The target was a bacterial mycothiol acetyltransferase.

Target sequence: MDKAAATTEPPFVIRVGRRDDLSQLVEVYRSGYEGLEEYAETDDDDIRDYLNWLYEGDPNGFWVAEANGELIGFVSVHSDWWDRRYQRRTAEIHELVVRKDWQSRGVGRALMMAALDYARAQGDDYASLWVGEGNTKAREWYRRLGFEEVGKGWGIWVRMVKKLRDNL

Starting minibinder: MSRSRLLRVLERALEFFESRVDRSRDNRRASRDYNFARRMVSRFLRRVRENEDMTESELRSFFFKVIRYLAFFIFD

Predicted structure:
Amino acid sequence: MDKAAATTEPPFVIRVGRRDDLSQLVEVYRSGYEGLEEYAETDDDDIRDYLNWLYEGDPNGFWVAEANGELIGFVSVHSDWWDRRYQRRTAEIHELVVRKDWQSRGVGRALMMAALDYARAQGDDYASLWVGEGNTKAREWYRRLGFEEVGKGWGIWVRMVKKLRDNL
Amino acid sequence: MSRSRLLRVLERALEFFESRVDRSRDNRRASRDYNFARRMVSRFLRRVRENEDMTESELRSFFFKVIRYLAFFIFD
Repeated sequence: MDKAAATTEPPFVIRVGRRDDLSQLVEVYRSGYEGLEEYAETDDDDIRDYLNWLYEGDPNGFWVAEANGELIGFVSVHSDWWDRRYQRRTAEIHELVVRKDWQSRGVGRALMMAALDYARAQGDDYASLWVGEGNTKAREWYRRLGFEEVGKGWGIWVRMVKKLRDNL
Repeated sequence: MSRSRLLRVLERALEFFESRVDRSRDNRRASRDYNFARRMVSRFLRRVRENEDMTESELRSFFFKVIRYLAFFIFD
């Protein structure tokens, strides 16, 4: 009786990623980009190399979502990233990916909150990302989280930036 | 985007990143970043060279991936 109301847990957990997670994340990456392949790596060797680069660039900024022993999403943040376009340091969110069957269930928001909390703890004043111009759902979603589109973009990529502190 | 134009873009990008790898030997973070870009562009170049039947959509996809990596590392 005492655990039904007080112990309802979310169906997934967020944790700092580990190098051993990366092999499982190849399929998570591919799944999350279904229908958006023009914005993603598609070859397994390229995906593996990319995931390794993301992880090694800032292992403490690499977070995963896990449900029932399976990885269902990840986010990669490189703190203290040099934003060449605006000549300033940001927390660059390189990827935020949720497995297709887990999308629209709060996983992306939980991963983004972990990324932003990490960025604030590192002393970053801004978070930044690139998003595909045709990924209108993600662009709208990022806007609701306080990201703003800046500049004219770059090829098929839109630049978005969020202030992490109110006094900026 | 024609295949021959894409090949020239990939070849120039590869030369650029190879040069950046050489010039960043004493900066471990920069060297890792430029080597990653070099490996990705090198694989793209090999695939485009080996596949003469790529569609315009496939060629465009490689071009924008290269552009993304250039945007990561070259607005200085």

All structures and effects described here were computed rather than measured, with each effect drawn from a comparison of predicted interfaces.

For the K65R/F72L mutant, predicted affinity rose relative to the starting design. R65 kept the lysine's salt bridge to target E41 and also lay against A40, while L72 gave up the phenylalanine's contact with target W53 for W81, staying on W130. Elsewhere, binder R60 gained a salt bridge to target E38, and binder I67 lost a backbone hydrogen bond to target W154. Better engagement of the acidic patch may have helped, but neither mutation was tested alone. This mutant became the parent.

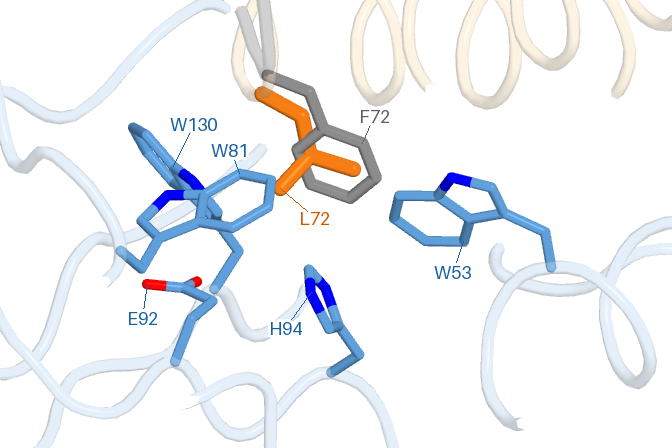
F72L beside target W53, W81, E92, H94 and W130, with the old side chain in gray, the new one in orange and target residues in blue. The close-ups each come from a single predicted structure, whose polar contacts are dashed; the text goes by what most predictions agree on, which may be fewer bonds.

The R47S/F75M mutant was predicted to bind about as well as the parent. Serine gave up R47's salt bridges to target D43 and D46, and methionine only grazed target R84, R85 and G153 where F75 had rested on W154. Neither set of original contacts appeared essential, and the parent was kept.

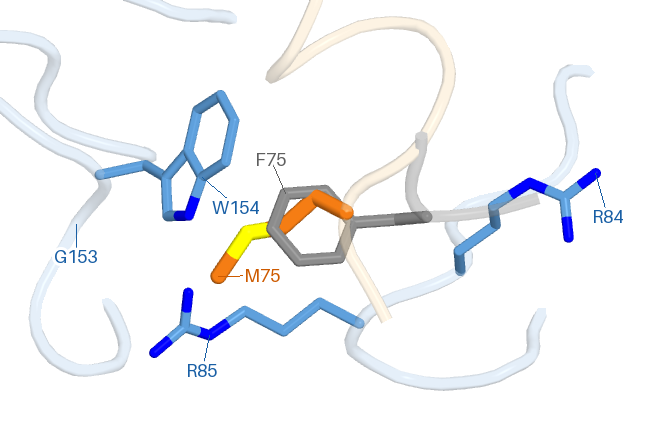
F75M with target R84, R85, G153 and W154.

Following D33N/D76N, the binder was expected to hold the target as tightly as before. N33 packed against and hydrogen-bonded to target W53 just as the aspartate had, suggesting that the charge was unnecessary. N76 turned a marginal contact into packing on target W81 and a hydrogen bond to the W82 backbone. With no net benefit, neither mutation was retained.

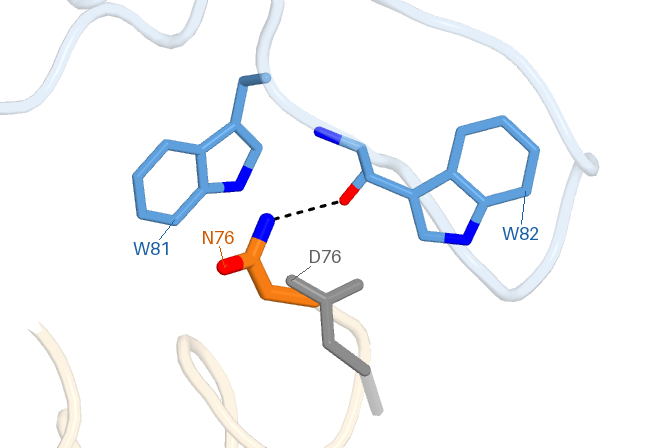
D76N with target W81 and W82.

Set against the parent, M40A/A71G was predicted to bind far more weakly. M40 had stretched across target E41, D46 and D49, whereas alanine touched W53 instead. G71 scarcely reached target W154 and lost the alanine's packing on W130. The whole binder shifted, and its D33 came away from target W53. Both mutations removed packing bulk, and glycine also tends to destabilize a helix, so either or both could have unseated it. The mutant was dropped.

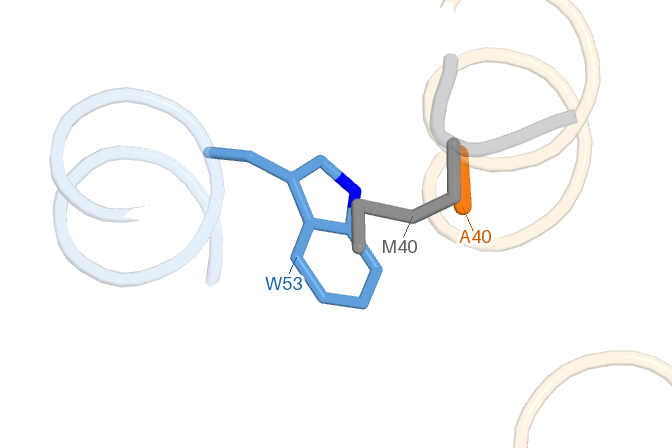
M40A and target W53, with the old binder superimposed on the new pose.

Compared with the parent, S61Q/A71L produced tighter predicted binding. S61 had hardly reached the target, but glutamine packed on its E38 and T42 and hydrogen-bonded to the A40 backbone. Where A71 had touched target W130 and W154, leucine lay against W130, G153 and W157. Binder F63 also gained target I156 and binder R65 bonded to the target's Y39 backbone, although binder R68 lost its hydrogen bond to target Y50. Both larger side chains plausibly filled unused space, one polar and one lined with tryptophans. The pair went forward together in the new parent.

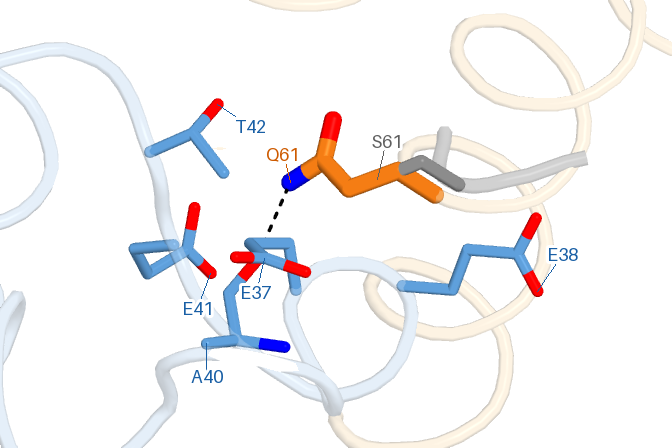
S61Q with target E37, E38, A40, E41 and T42.

For Y34A/Q61R, predicted affinity stayed level. Y34 had only brushed target R84, so alanine had little to lose. R61 preserved the glutamine's contacts, reached target E37, and added a salt bridge to E41 and a hydrogen bond to T42. The extra contacts brought no evident advantage, perhaps because a long polar side chain was already enough here. The parent stood.

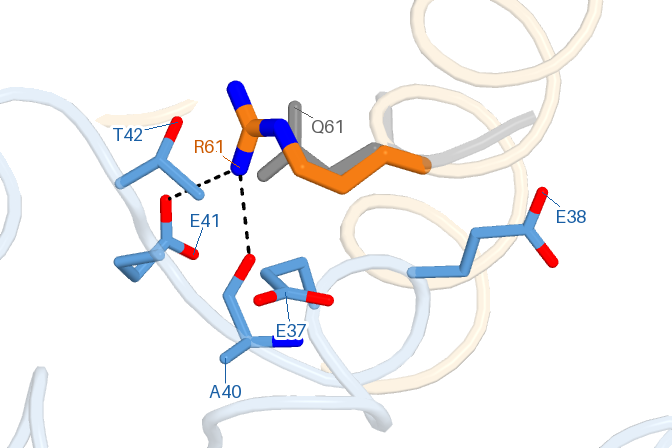
Q61R with target E37, E38, A40, E41 and T42.

The R32Y/F63W mutant was likely to bind about as well as the parent. Tyrosine settled against target W53 and E56, which the arginine had barely reached, and W63 covered the same target W154 and I156 as the phenylalanine. The added aromatic surface seemed to fit without paying off, and it was not carried forward.

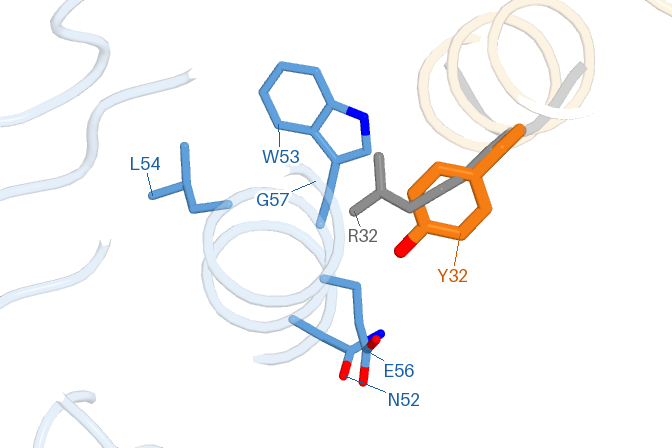
R32Y with target N52, W53, L54, E56 and G57.

Following Y34I/Y69E, the binder was expected to hold the target much less tightly. Isoleucine made no lasting contact at the already peripheral position 34. Y69 had hydrogen-bonded to target E41, whereas glutamate lost that bond and only skimmed Y50, W53 and H94. Binder M40 also slipped off target D46 and D49, and binder S57 lost its bond to target E38. Since Y34A had been tolerated, Y69E was the likelier cause: it replaced a ring and a hydrogen-bond donor with a negative charge near an acidic surface. The mutant was discarded.

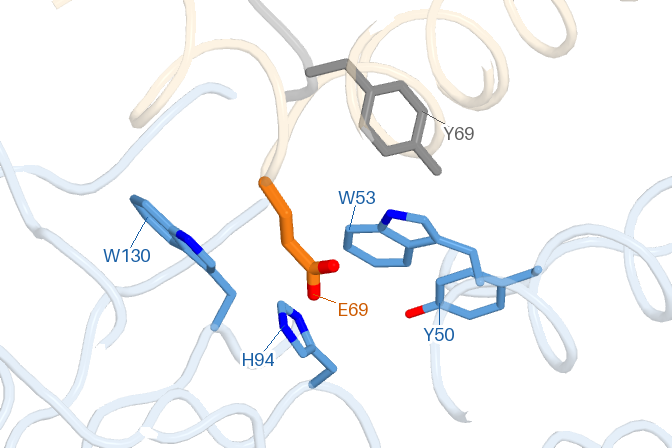
Y69E with target Y50, W53, H94 and W130, the old binder overlaid on the new pose.

Between L71I/L72G and the parent, the predictions showed no real difference. Isoleucine held on to target W130 and W157, though not G153. Glycine gave up the leucine's packing on target W81 and H94, leaving only faint contact with W81 and W130. A branched hydrophobic residue apparently sufficed at 71, while the side chain at 72 mattered less than its contacts suggested. Both leucines stayed.

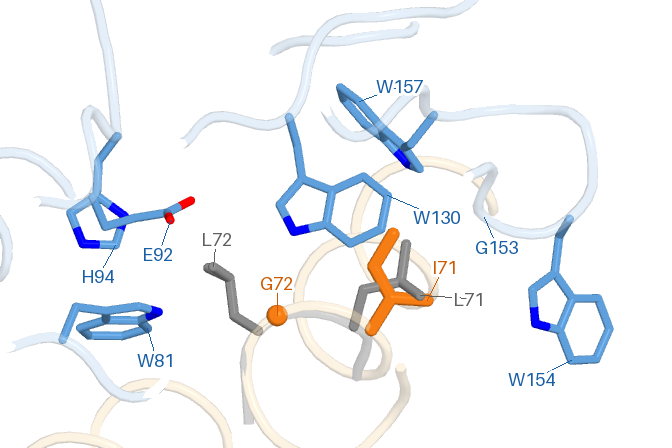
L71I and L72G with target W81, E92, H94, W130, G153, W154 and W157.

F63L/F64Y gave predicted binding equivalent to the parent's. L63 lost target W154 but kept I156. Y64 reproduced the phenylalanine's packing on target E38, Y39 and I156, along with its backbone hydrogen bond to W157. The main hydrophobic contacts survived and the new hydroxyl seemed to add nothing, so the parent remained unchanged.

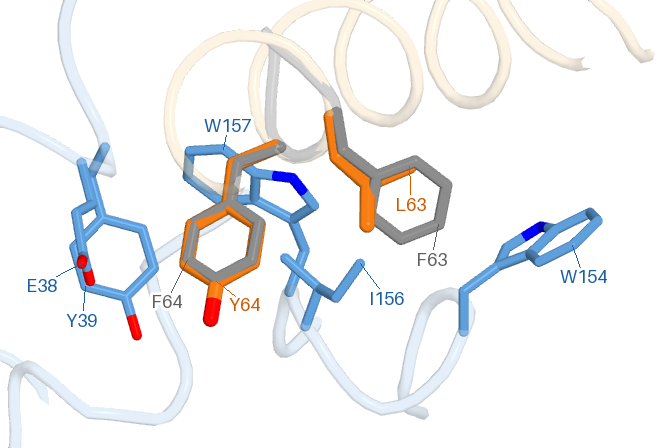
F64Y and F63L with target E38, Y39, W154, I156 and W157.

For R29Q/R47K, computed affinity was essentially unchanged. Glutamine lost R29's hydrogen bonds to the target backbone at S79 and D80. Lysine maintained R47's salt bridges to target D43 and D46 and added one to D45. As serine had also been tolerated at 47, these charge pairs probably contributed little, as is common where water competes for them. Neither mutation was kept.

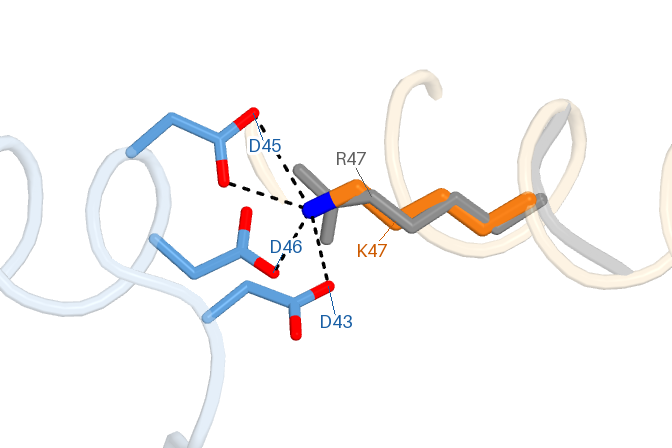
R47K with target D43, D45 and D46.

The R68K/L72E mutant was predicted to bind about as avidly as the parent. Lysine still lay on target W130 and W157 but lost the arginine's salt bridge to E95 and its hydrogen bond to the H94 backbone. E72 exchanged packing on target W81 and H94 for a hydrogen bond to H94 and a backbone bond to R84, while sitting near the like charge of E92. Gains and losses may have cancelled, or the aliphatic stem at 68 may have mattered more than its tip. The parent was retained.

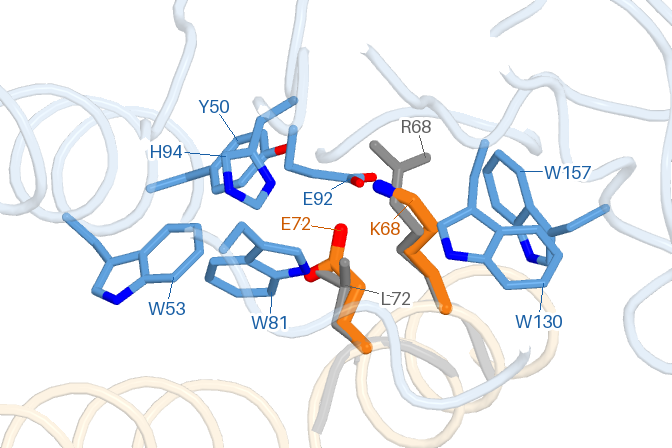
R68K and L72E with target Y50, W53, W81, E92, H94, W130 and W157.

After R43N/S57A, the binder's expected grip on the target was much the same. Asparagine replaced R43's salt bridges to target D46 and D49 with a hydrogen bond to D46, and alanine removed S57's bond to target E38. These polar links also looked expendable, possibly because neighboring binder arginines served the same acidic residues. The mutant was set aside.

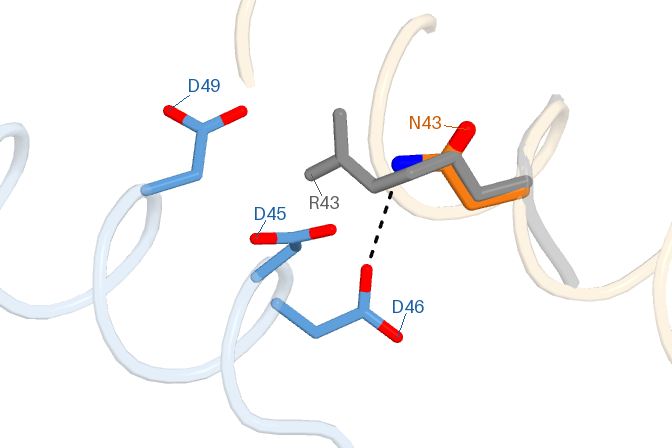
R43N with target D45, D46 and D49.

R29H/F64Y and the parent were predicted to bind equally well. Histidine, like glutamine before it, lost the bonds to the target's S79 and D80 backbone, and Y64 again matched the phenylalanine's contacts with target E38, Y39, I156 and W157. This reinforced the impression that R29 was optional and that either ring suited position 64. The parent was kept.

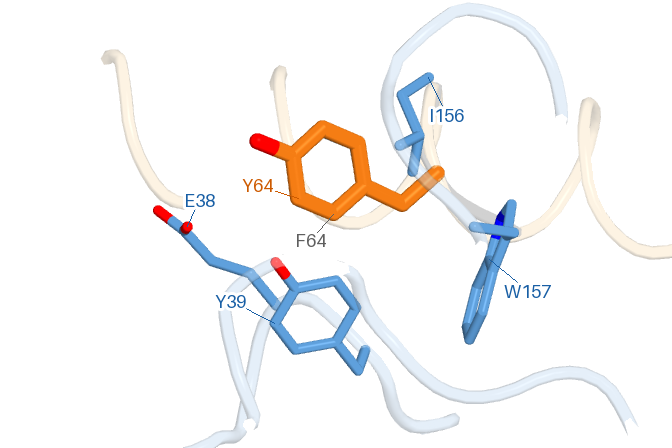
F64Y with target E38, Y39, I156 and W157.

Y34F/R60D likewise produced binding equivalent to the parent's in the model. F34 had no persistent target contact. Aspartate lost R60's packing and salt bridge with target E38 and scarcely reached that residue. Even a charge reversal was thus tolerated here, perhaps because the short side chain kept its distance. Neither mutation was adopted.

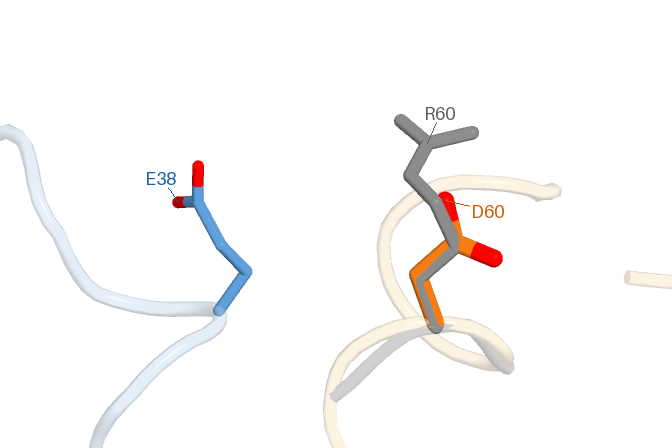
R60D with target E38.

For F64M/F75K, predicted affinity again held steady. Methionine preserved the packing on target E38, Y39 and I156 and the backbone bond to W157, and it packed on W157 as well. Position 64 therefore seemed not to require a ring. K75 traded glancing contacts with target R84, R85 and W154 for a hydrogen bond to the W82 backbone. This mutant did not displace the parent.

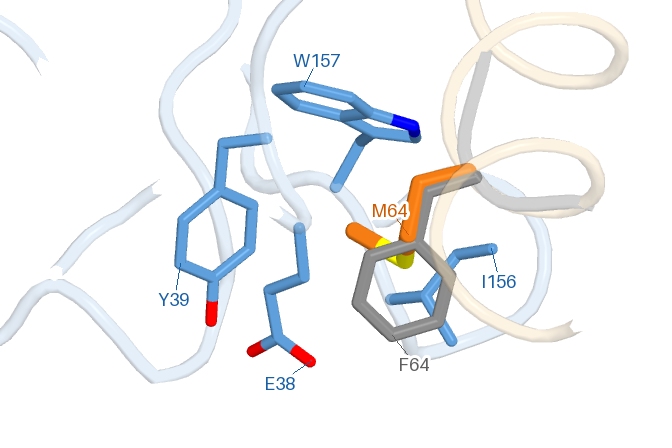
F64M with target E38, Y39, I156 and W157.

The best design overall carried S61Q/K65R/A71L/F72L. It was predicted to bind more tightly than the starting design, with a confidently modelled interface.

Final sequence: MSRSRLLRVLERALEFFESRVDRSRDNRRASRDYNFARRMVSRFLRRVRENEDMTESELRQFFFRVIRYLLLFIFD

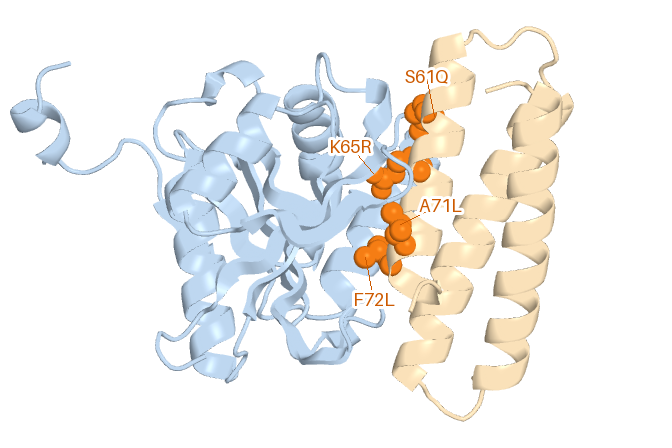
The final complex, with the target in pale blue, the binder in pale orange and the side chains that differ from the start as orange spheres.

Taken together, the predictions favored a binder whose second and third helices covered the target's aromatic surface while offering polar side chains to its acidic stretches. On the third helix, they favored leucine or isoleucine at 71 against target W130 and W157, and a sizeable hydrophobic or aromatic residue at 63 and 64 against target I156. Near target E38 to T42, they favored glutamine or arginine at binder position 61, arginine at 65 and tyrosine at 69. Position 68 accepted either long basic side chain across the tryptophans. On the second helix, binder M40 spanned target E41, D46 and D49, and aspartate or asparagine at 33 bonded to target W53. Binder F36 and F73 also packed on that tryptophan and I67 on target W154, I156 and W157, though none of these was varied.

The changes to avoid were shrinking binder positions 40 and 71 together and, most probably, placing an acid at 69. Positions 29, 32, 34, 43, 47, 57, 60, 72, 75 and 76 accepted substitutions with little predicted effect. Because mutations always came in pairs, individual assignments remained inferences, but the predictions favored well-filled packing sites and an intact Y69 over additional salt bridges.